# Substitutions in a minibinder against a PX domain-containing protein

The target was a PX domain-containing protein from Digenea, possibly a single domain of it.

Target sequence: MSRKQEPITEIHRVTVSDPKPHPEKNFTMYKVRIETHSVSVDQEPEVEEFYKRFSEFKKLEQSLGTYHKQLYRAEPFPSLPSTGYFNRKDTAVIEKRRKAAEDMLQFIFERHYLYKHTVFIEFCSSSCDKDDAT

Starting binder sequence: PSRRERRLRRFRLVILLLILHYVDRIKHLGLSFREMARIATRETYRMLGRRGVLVGSRRSIMRILRRNSAIVVRTARAQ

Modelled complex:
């Protein structure tokens, strides 16, 4: 049963957008944007943005997809397109990857057992547009 | 904004997700909200410290927890 009637913080507005080449490396970066806040009608959302390359989404899919399958849930974990080197810069491939990544993140944010998982927390802790050495 | 404020904002989502992670792990212990909040804040702070992420203080983390208390309570009640 969907929950949606309270003006509370929700981790459920997520977009994947703005695909662009990394300035130094040979891959496409995708911007992940996540809105959260406890909502009164007058408050603006808190926004978190970071960049990810497609292989990072694939690693997330593999880890959380396996975990999700083990729980025998009714809905299957969303699939991402396969990784192809030769056509990775085609606009159609980039857009297909963007949309699938967005759908996967929305699926994750709808399910507490997924977004509380340490694999997802680690995914959110870095951004591929920066040298984020810890 | 200060450097500390930028880091807190940069890692705000990670902090919230860590809070929810620890709340989920301790929800079975029959703790009051105050006790649960204190433990989740402490463990979140320790985890960030282990990763070298200096986000200020436990007070900053507790503030994030309190601002998101509805989802924290929901996480504590989820199966």
């Amino acid at each position: 049963m969907s929950r949606k009637q309270e003006p509370i913080t929700e981790i459920h507005r997520v977009t994947v957008s703005d695909p662009k080449p990394h300035p130094e490396k040979n891959f496409t970066m995708y911007k992940v944007r996540i809105e959260t806040h406890s909502v009164s009608v007058d408050q603006e959302p808190e926004v978190e943005e970071f960049y990810k390359r497609f292989s990072e989404f694939k690693k997330l899919e593999q880890s959380l997809g396996t975990y999700h399958k083990q729980l025998y849930r009714a809905e299957p974990f969303p699939s991402l397109p396969s990784t192809g080197y030769f056509n990775r810069k085609d606009t159609a491939v980039i857009e297909k990857r963007r949309k699938a990544a967005e759908d996967m993140l929305q699926f994750i944010f709808e399910r507490h057992y997924l977004y509380k998982h340490t694999v997802f927390i680690e995914f959110c802790s870095s951004s591929c547009d920066k040298d984020d050495a810890t | 904004p200060s450097r500390r404020e930028r880091r807190l904002r940069r890692f705000r989502l990670v902090i919230l997700l860590l809070i929810l992670h620890y709340v989920d792990r301790i929800k079975h212990l029959g703790l009051s909200f105050r006790e649960m909040a204190r433990i989740a804040t402490r463990e979140t702070y320790r985890m960030l410290g282990r990763r070298g992420v200096l986000v200020g203080s436990r007070r900053s983390i507790m503030r994030i927890l309190r601002r998101n208390s509805a989802i924290v309570v929901r996480t504590a009640r989820a199966q």

All structures and binding effects here were computed rather than measured, and may be mistaken.

1. L13F was predicted to be severely damaging. In the parent, L13 on the binder's first helix lay against target I34, E48 and C124, whereas the variant could not be placed reliably on the target. The rigid aromatic ring may have been too bulky for the space that leucine filled.

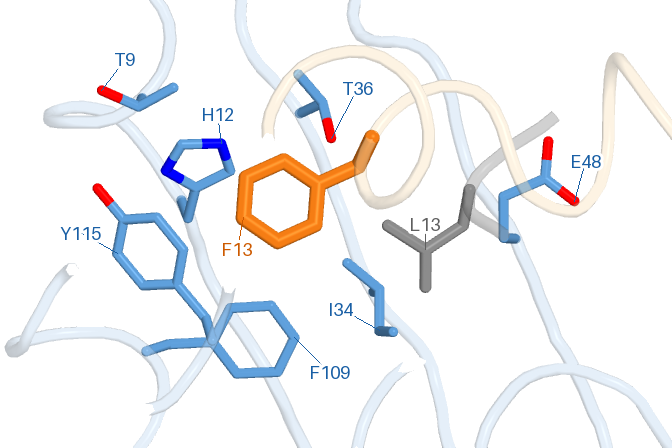
L13F near target I34, T36 and E48, with the old side chain in gray, the new one in orange and target residues in blue. The close-ups each come from a single predicted structure, whose polar contacts are dashed; some don't hold up in repeat predictions, and the text doesn't count them.

2. L13A made a far poorer predicted binder than the parent, with no dependable binding mode. A methyl group probably could not cover target I34 and C124 as leucine had. Since both a larger and a smaller hydrophobic residue fared badly, the site seemed sensitive to size and shape, and L13 was kept.

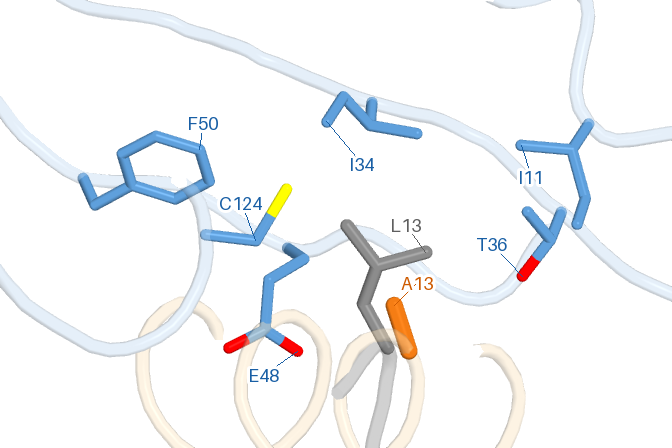
L13A overlaid on the parent's pose, near target I34, E48 and C124.

3. L13A+L17F+H21Y was predicted to bind much more weakly, and its position on the target was uncertain. Binder L17 had rested on target F120, I121 and C124, while binder H21 had touched I121 and hydrogen-bonded to the backbone of target K116. L13A had been highly damaging alone, so the result said little about the two aromatic substitutions.

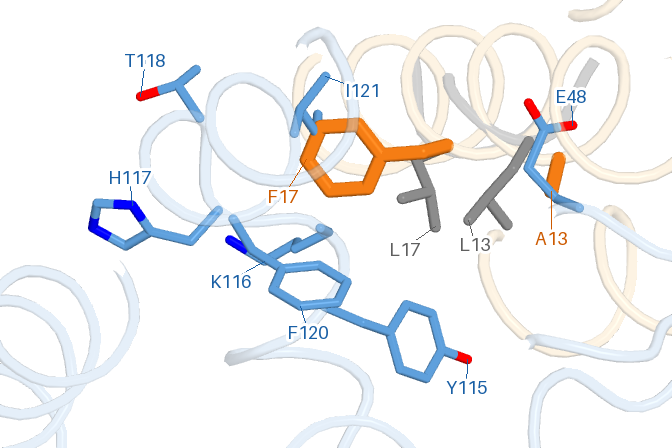
L13A+L17F overlaid on the parent's pose, near target E48, F120 and I121.

4. A40V gave a poorer predicted binder and was dropped. Neither residue at this second-helix position made lasting contact with the target, yet the binder moved. The branched valine may have disturbed packing among the binder's own helices, but the interface contacts offered no explanation.

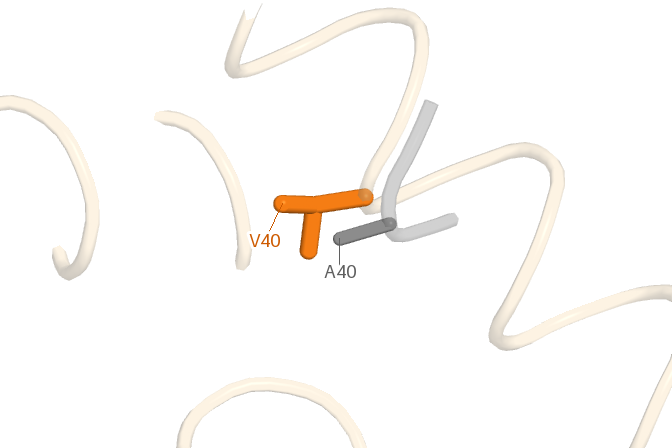
A40V, with no target residue near enough to be drawn.

5. R51L was predicted to be strongly advantageous, and the variant became the parent. On the second helix, arginine had leaned on target E122 and formed a salt bridge with it; leucine kept the contact without the charge. The binder resettled, bringing its L16 against target I8, while its L13 and D24 stopped packing against target C124 and K116, respectively. Exposed salt bridges often contribute little, and a compact nonpolar side chain may have let the whole binder sit better.

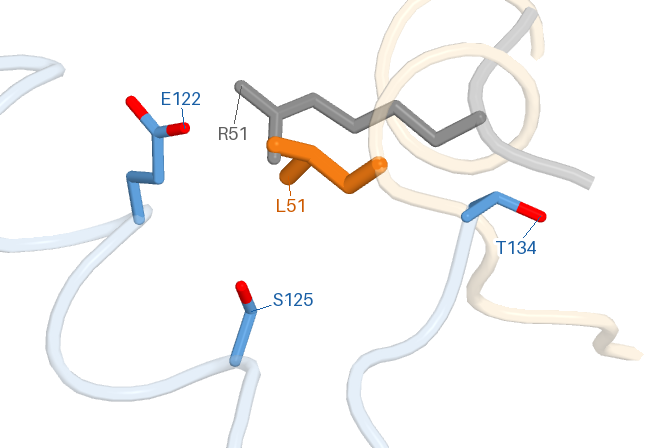
R51L beside target E122, S125 and T134.

6. I15G+A70E+I71A was predicted to bind more tightly and was carried forward as the parent. Binder position 15 had no lasting target contact before or after. On the third helix, A70 had grazed target E6, whereas E70 had no regular partner, and I71 had brushed target I8 and T9, whereas A71 sat against target V41.

The binder shifted so that its R10, L51 and V53 all met target S125. Binder F11 left S125, binder L17 left target Y115, and binder L13 lost a backbone hydrogen bond to target E48. The smaller residue at 71 may have permitted this rearrangement, but no substitution was tested separately.

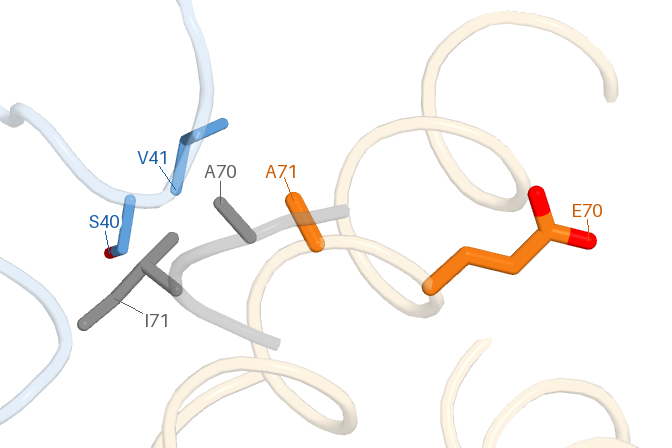
A70E+I71A near target S40 and V41, with the previous binder overlaid on the new pose.

7. R9E+R10P+L20M was a much poorer predicted binder, and no credible complex emerged. Binder R9 had hydrogen-bonded to the backbone of target V47, R10 had paired with target E48 and touched S125, and L20 had lain against target I8 and K116. Glutamate near an acidic strand and proline within a helix were both plausible liabilities, though their effects could not be separated from that of L20M.

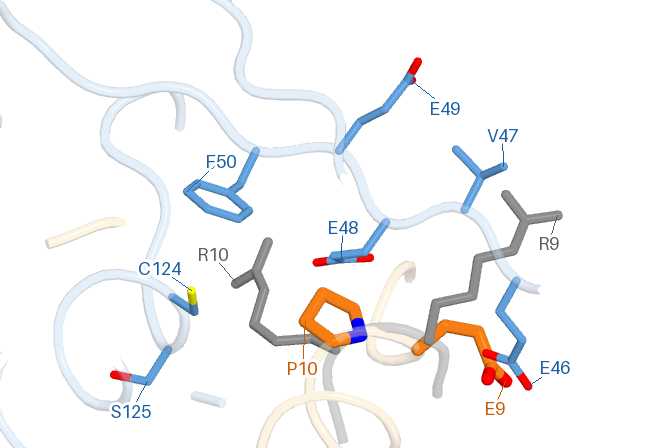
R9E+R10P overlaid on the parent's pose, near target E46, V47, E48 and S125.

8. T75S was predicted to be tolerated, with no clear gain, so the parent stayed. Threonine on the third helix had rested against target S40; serine only skimmed target E6 and P7, while binder L20 gained a contact with P7. The threonine methyl group thus appeared dispensable.

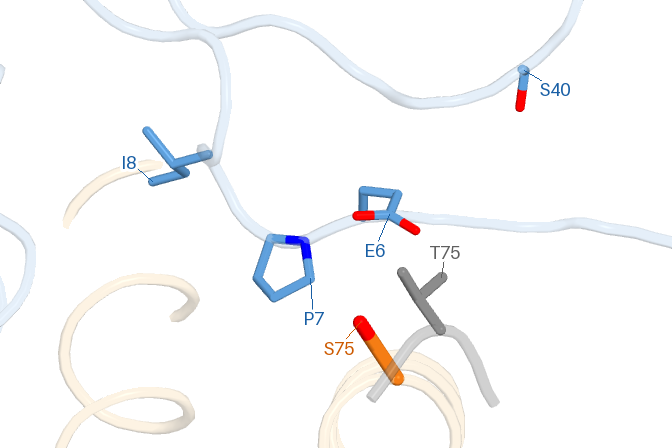
T75S near target E6, P7, I8 and S40.

9. With R9Y, predicted binding was far weaker. The parent's arginine, on the first helix, had donated a hydrogen bond to the backbone of target V47, and the variant found no convincing placement. Tyrosine can also donate a hydrogen bond, but it probably lacked the flexibility and positive charge suited to a site flanked by target E46 and E48.

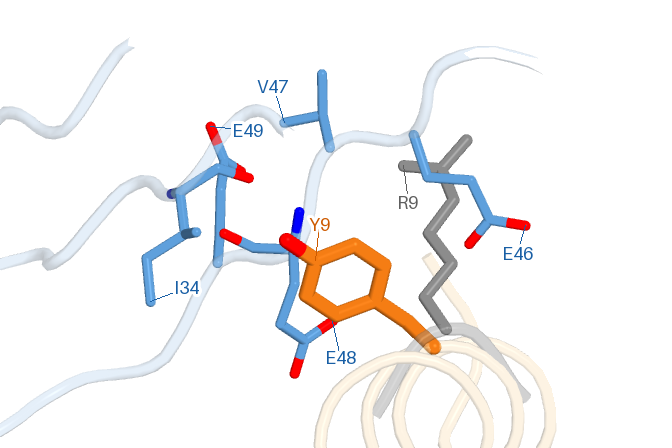
R9Y overlaid on the parent's pose, near target E46, V47 and E48.

10. Q79H left predicted binding essentially unchanged and was not adopted. The binder's last residue exchanged a glancing contact with target P7 for an equally faint one with target Q5. Neither side chain seemed to contribute much from the end of the chain.

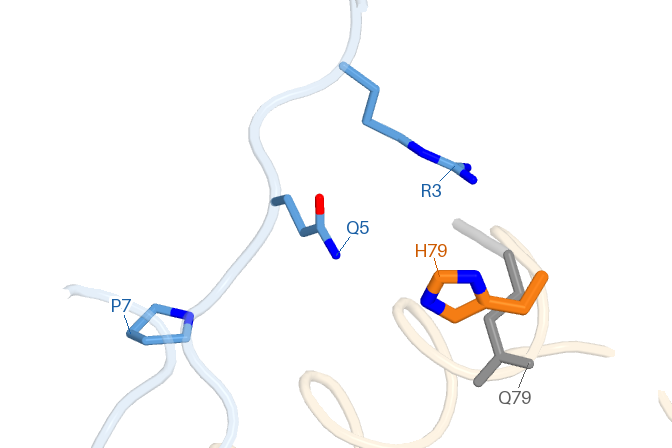
Q79H near target R3, Q5 and P7.

11. R10I+D24Y+L51N was predicted to be highly damaging and left the bound arrangement unresolved. It removed the charges behind two salt bridges, from binder R10 to target E48 and from binder D24 to target K116. It also put a polar amide where binder L51 had covered target E122 and S125. Any of these changes could have contributed.

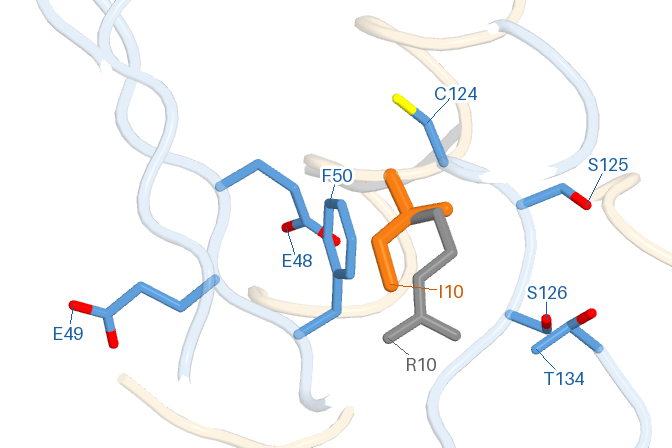
R10I overlaid on the parent's pose, near target E48, C124 and S125.

12. The L20Y variant was predicted to bind more weakly than the parent. Tyrosine kept this first-helix position's contacts with target I8 and K116 and added a hydrogen bond to the backbone of target T9. Binder R10 also gained a backbone hydrogen bond to target E48. These contacts did not explain the decline, although crowding or the cost of stripping water from the hydroxyl might have outweighed them.

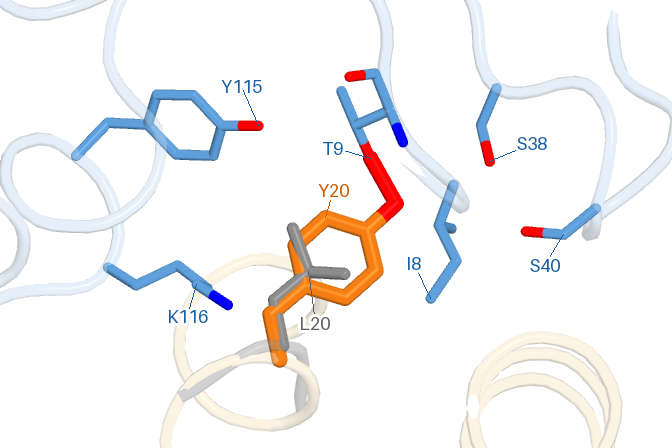
L20Y beside target I8, T9 and K116.

13. R10H+L18I+N68Y produced a far poorer predicted binder. Histidine stayed against target E48 and S125 and hydrogen-bonded to both, but lacked arginine's salt bridge. Binder I18 still met target I121, while Y68 on the third helix gave up asparagine's contact with target V41 and only grazed P7.

As the binder moved, its L17 and H21 gained contacts with target C124 and I121, respectively, and its V14, L51 and V53 lost theirs with target C124, E122 and S125. The new interactions apparently did not repay the losses, though no single substitution could be blamed.

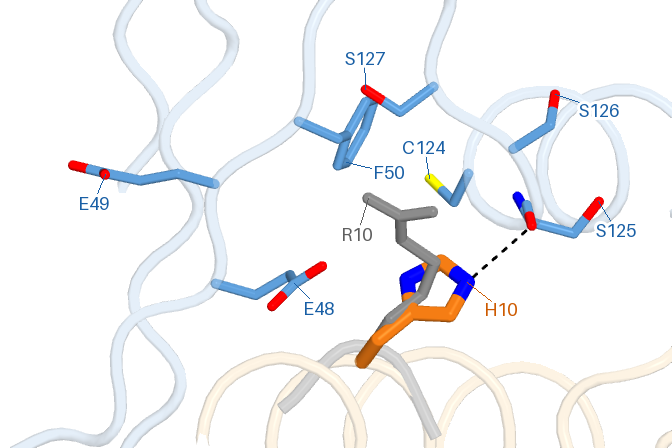
R10H near target E48, F50, C124 and S125.

14. R67K was predicted to be neutral, and the parent was retained. Arginine on the third helix had formed a salt bridge with target D42, whereas lysine found no lasting partner and the binder shifted. This charge pair with a target loop therefore seemed to add little.

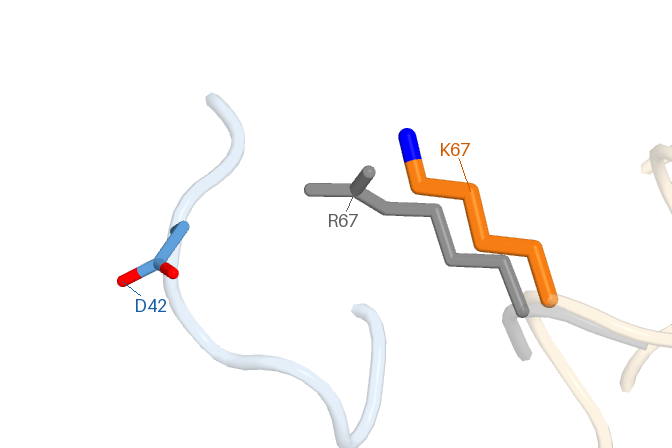
R67K beside target D42.

15. R3K was predicted to be tolerated but brought no advantage and was not kept. Arginine near the start of the first helix had no consistent target contact, and lysine merely brushed target D131. Preserving the charge at such a peripheral position probably changed little.

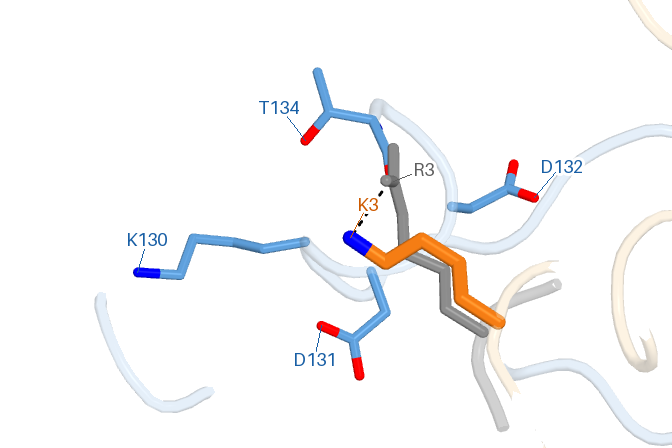
R3K near target K130, D131 and D132.

16. For R7K+L18R+L54I, the prediction was much weaker binding, with no well-defined complex. Binder R7 and L54 had made no sustained contact with the target, but L18 had lain against target I121. Placing a charge on that hydrophobic side chain was the likeliest cause, although L18R was not tried alone.

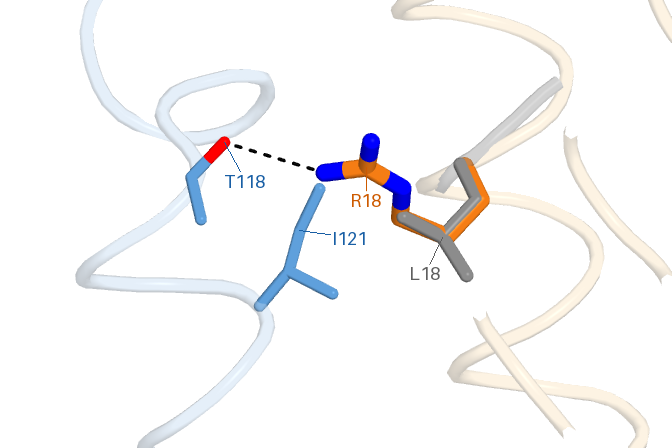
L18R near target T118 and I121.

17. R10Y+R12F+L17R was predicted to be very damaging, and the variant could not be positioned with any certainty. Binder R10 and R12 had formed salt bridges with target E48 and E46, and L17 had nestled against target F120 and I121. The substitutions set uncharged rings opposite acidic residues and a charge opposite a hydrophobic patch, and either mismatch may have been enough.

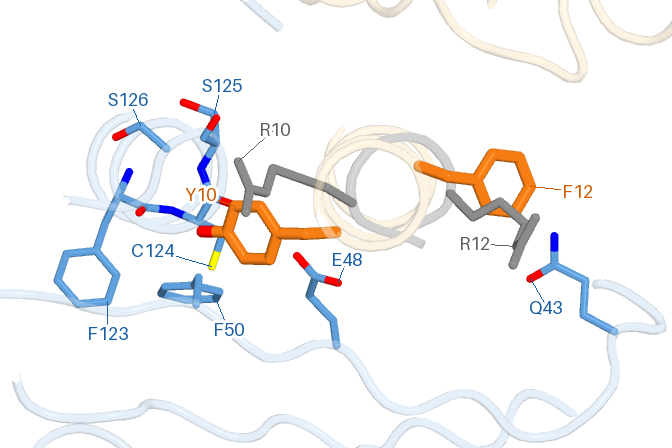
R10Y+R12F overlaid on the parent's pose, near target Q43, E48, C124 and S125.

18. R9V was a far poorer predicted binder, with no trustworthy placement on the target. Valine's short, nonpolar side chain could not replace the hydrogen bond to the backbone of target V47, and valine also suits helices poorly. Together with R9Y, this suggested that arginine's reach, charge or hydrogen bonding mattered here.

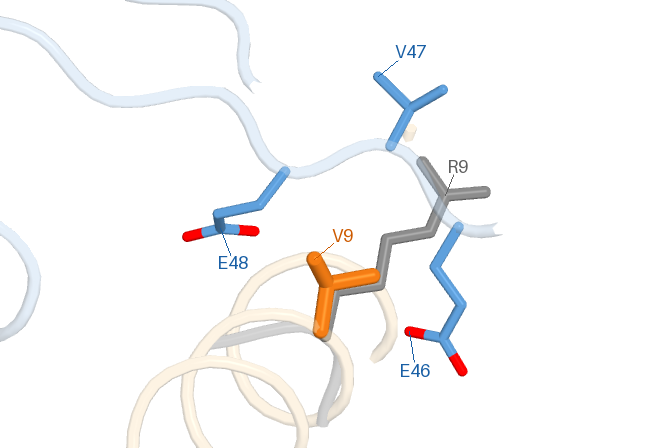
R9V overlaid on the parent's pose, near target E46, V47 and E48.

The best design overall came from trial 6 and carried I15G+R51L+A70E+I71A. It was predicted to bind much more tightly than the starting design, with a confidently modelled interface.

Final binder sequence: PSRRERRLRRFRLVGLLLILHYVDRIKHLGLSFREMARIATRETYRMLGRLGVLVGSRRSIMRILRRNSEAVVRTARAQ

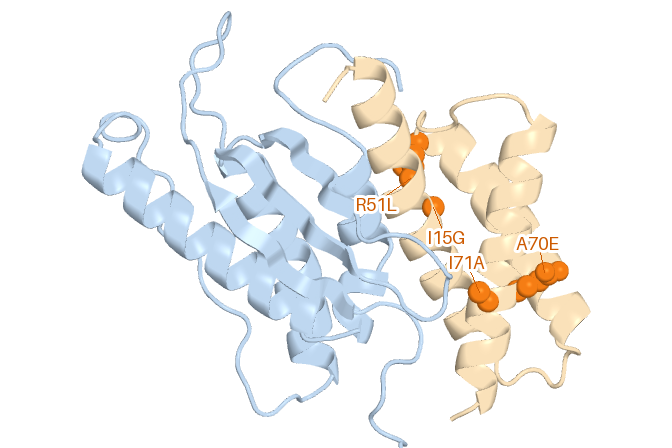
The final complex, with the target in pale blue, the binder in pale orange and side chains that differ from the start as orange spheres.

Against this target, the predictions favored a first helix with a basic stretch followed by a hydrophobic face. Binder R9, R10 and R12 engaged the acidic target strand from E46 to E48, with the clearest evidence for arginine at 9. Leucine was preferred to the alternatives tried at binder positions 13 and 20, and the aliphatic V14, L17 and L18 covered target F120, I121, C124 and S125. Further along, binder H21 and D24 held target K116 through a hydrogen bond and a salt bridge.

Beyond that helix, the predictions favored leucine over arginine at binder position 51, against target E122 and S125. Alanine at 71 fitted beside target V41, although its support came only from a combined change, and binder positions 3, 67, 75 and 79 accepted modest substitutions. The changes to avoid were tyrosine or valine at 9, phenylalanine or alanine at 13, tyrosine at 20 and valine at 40. Combined trials also argued, less directly, against replacing R10 or putting charge on the hydrophobic face. Extra hydrogen bonds alone were no sign of tighter predicted binding.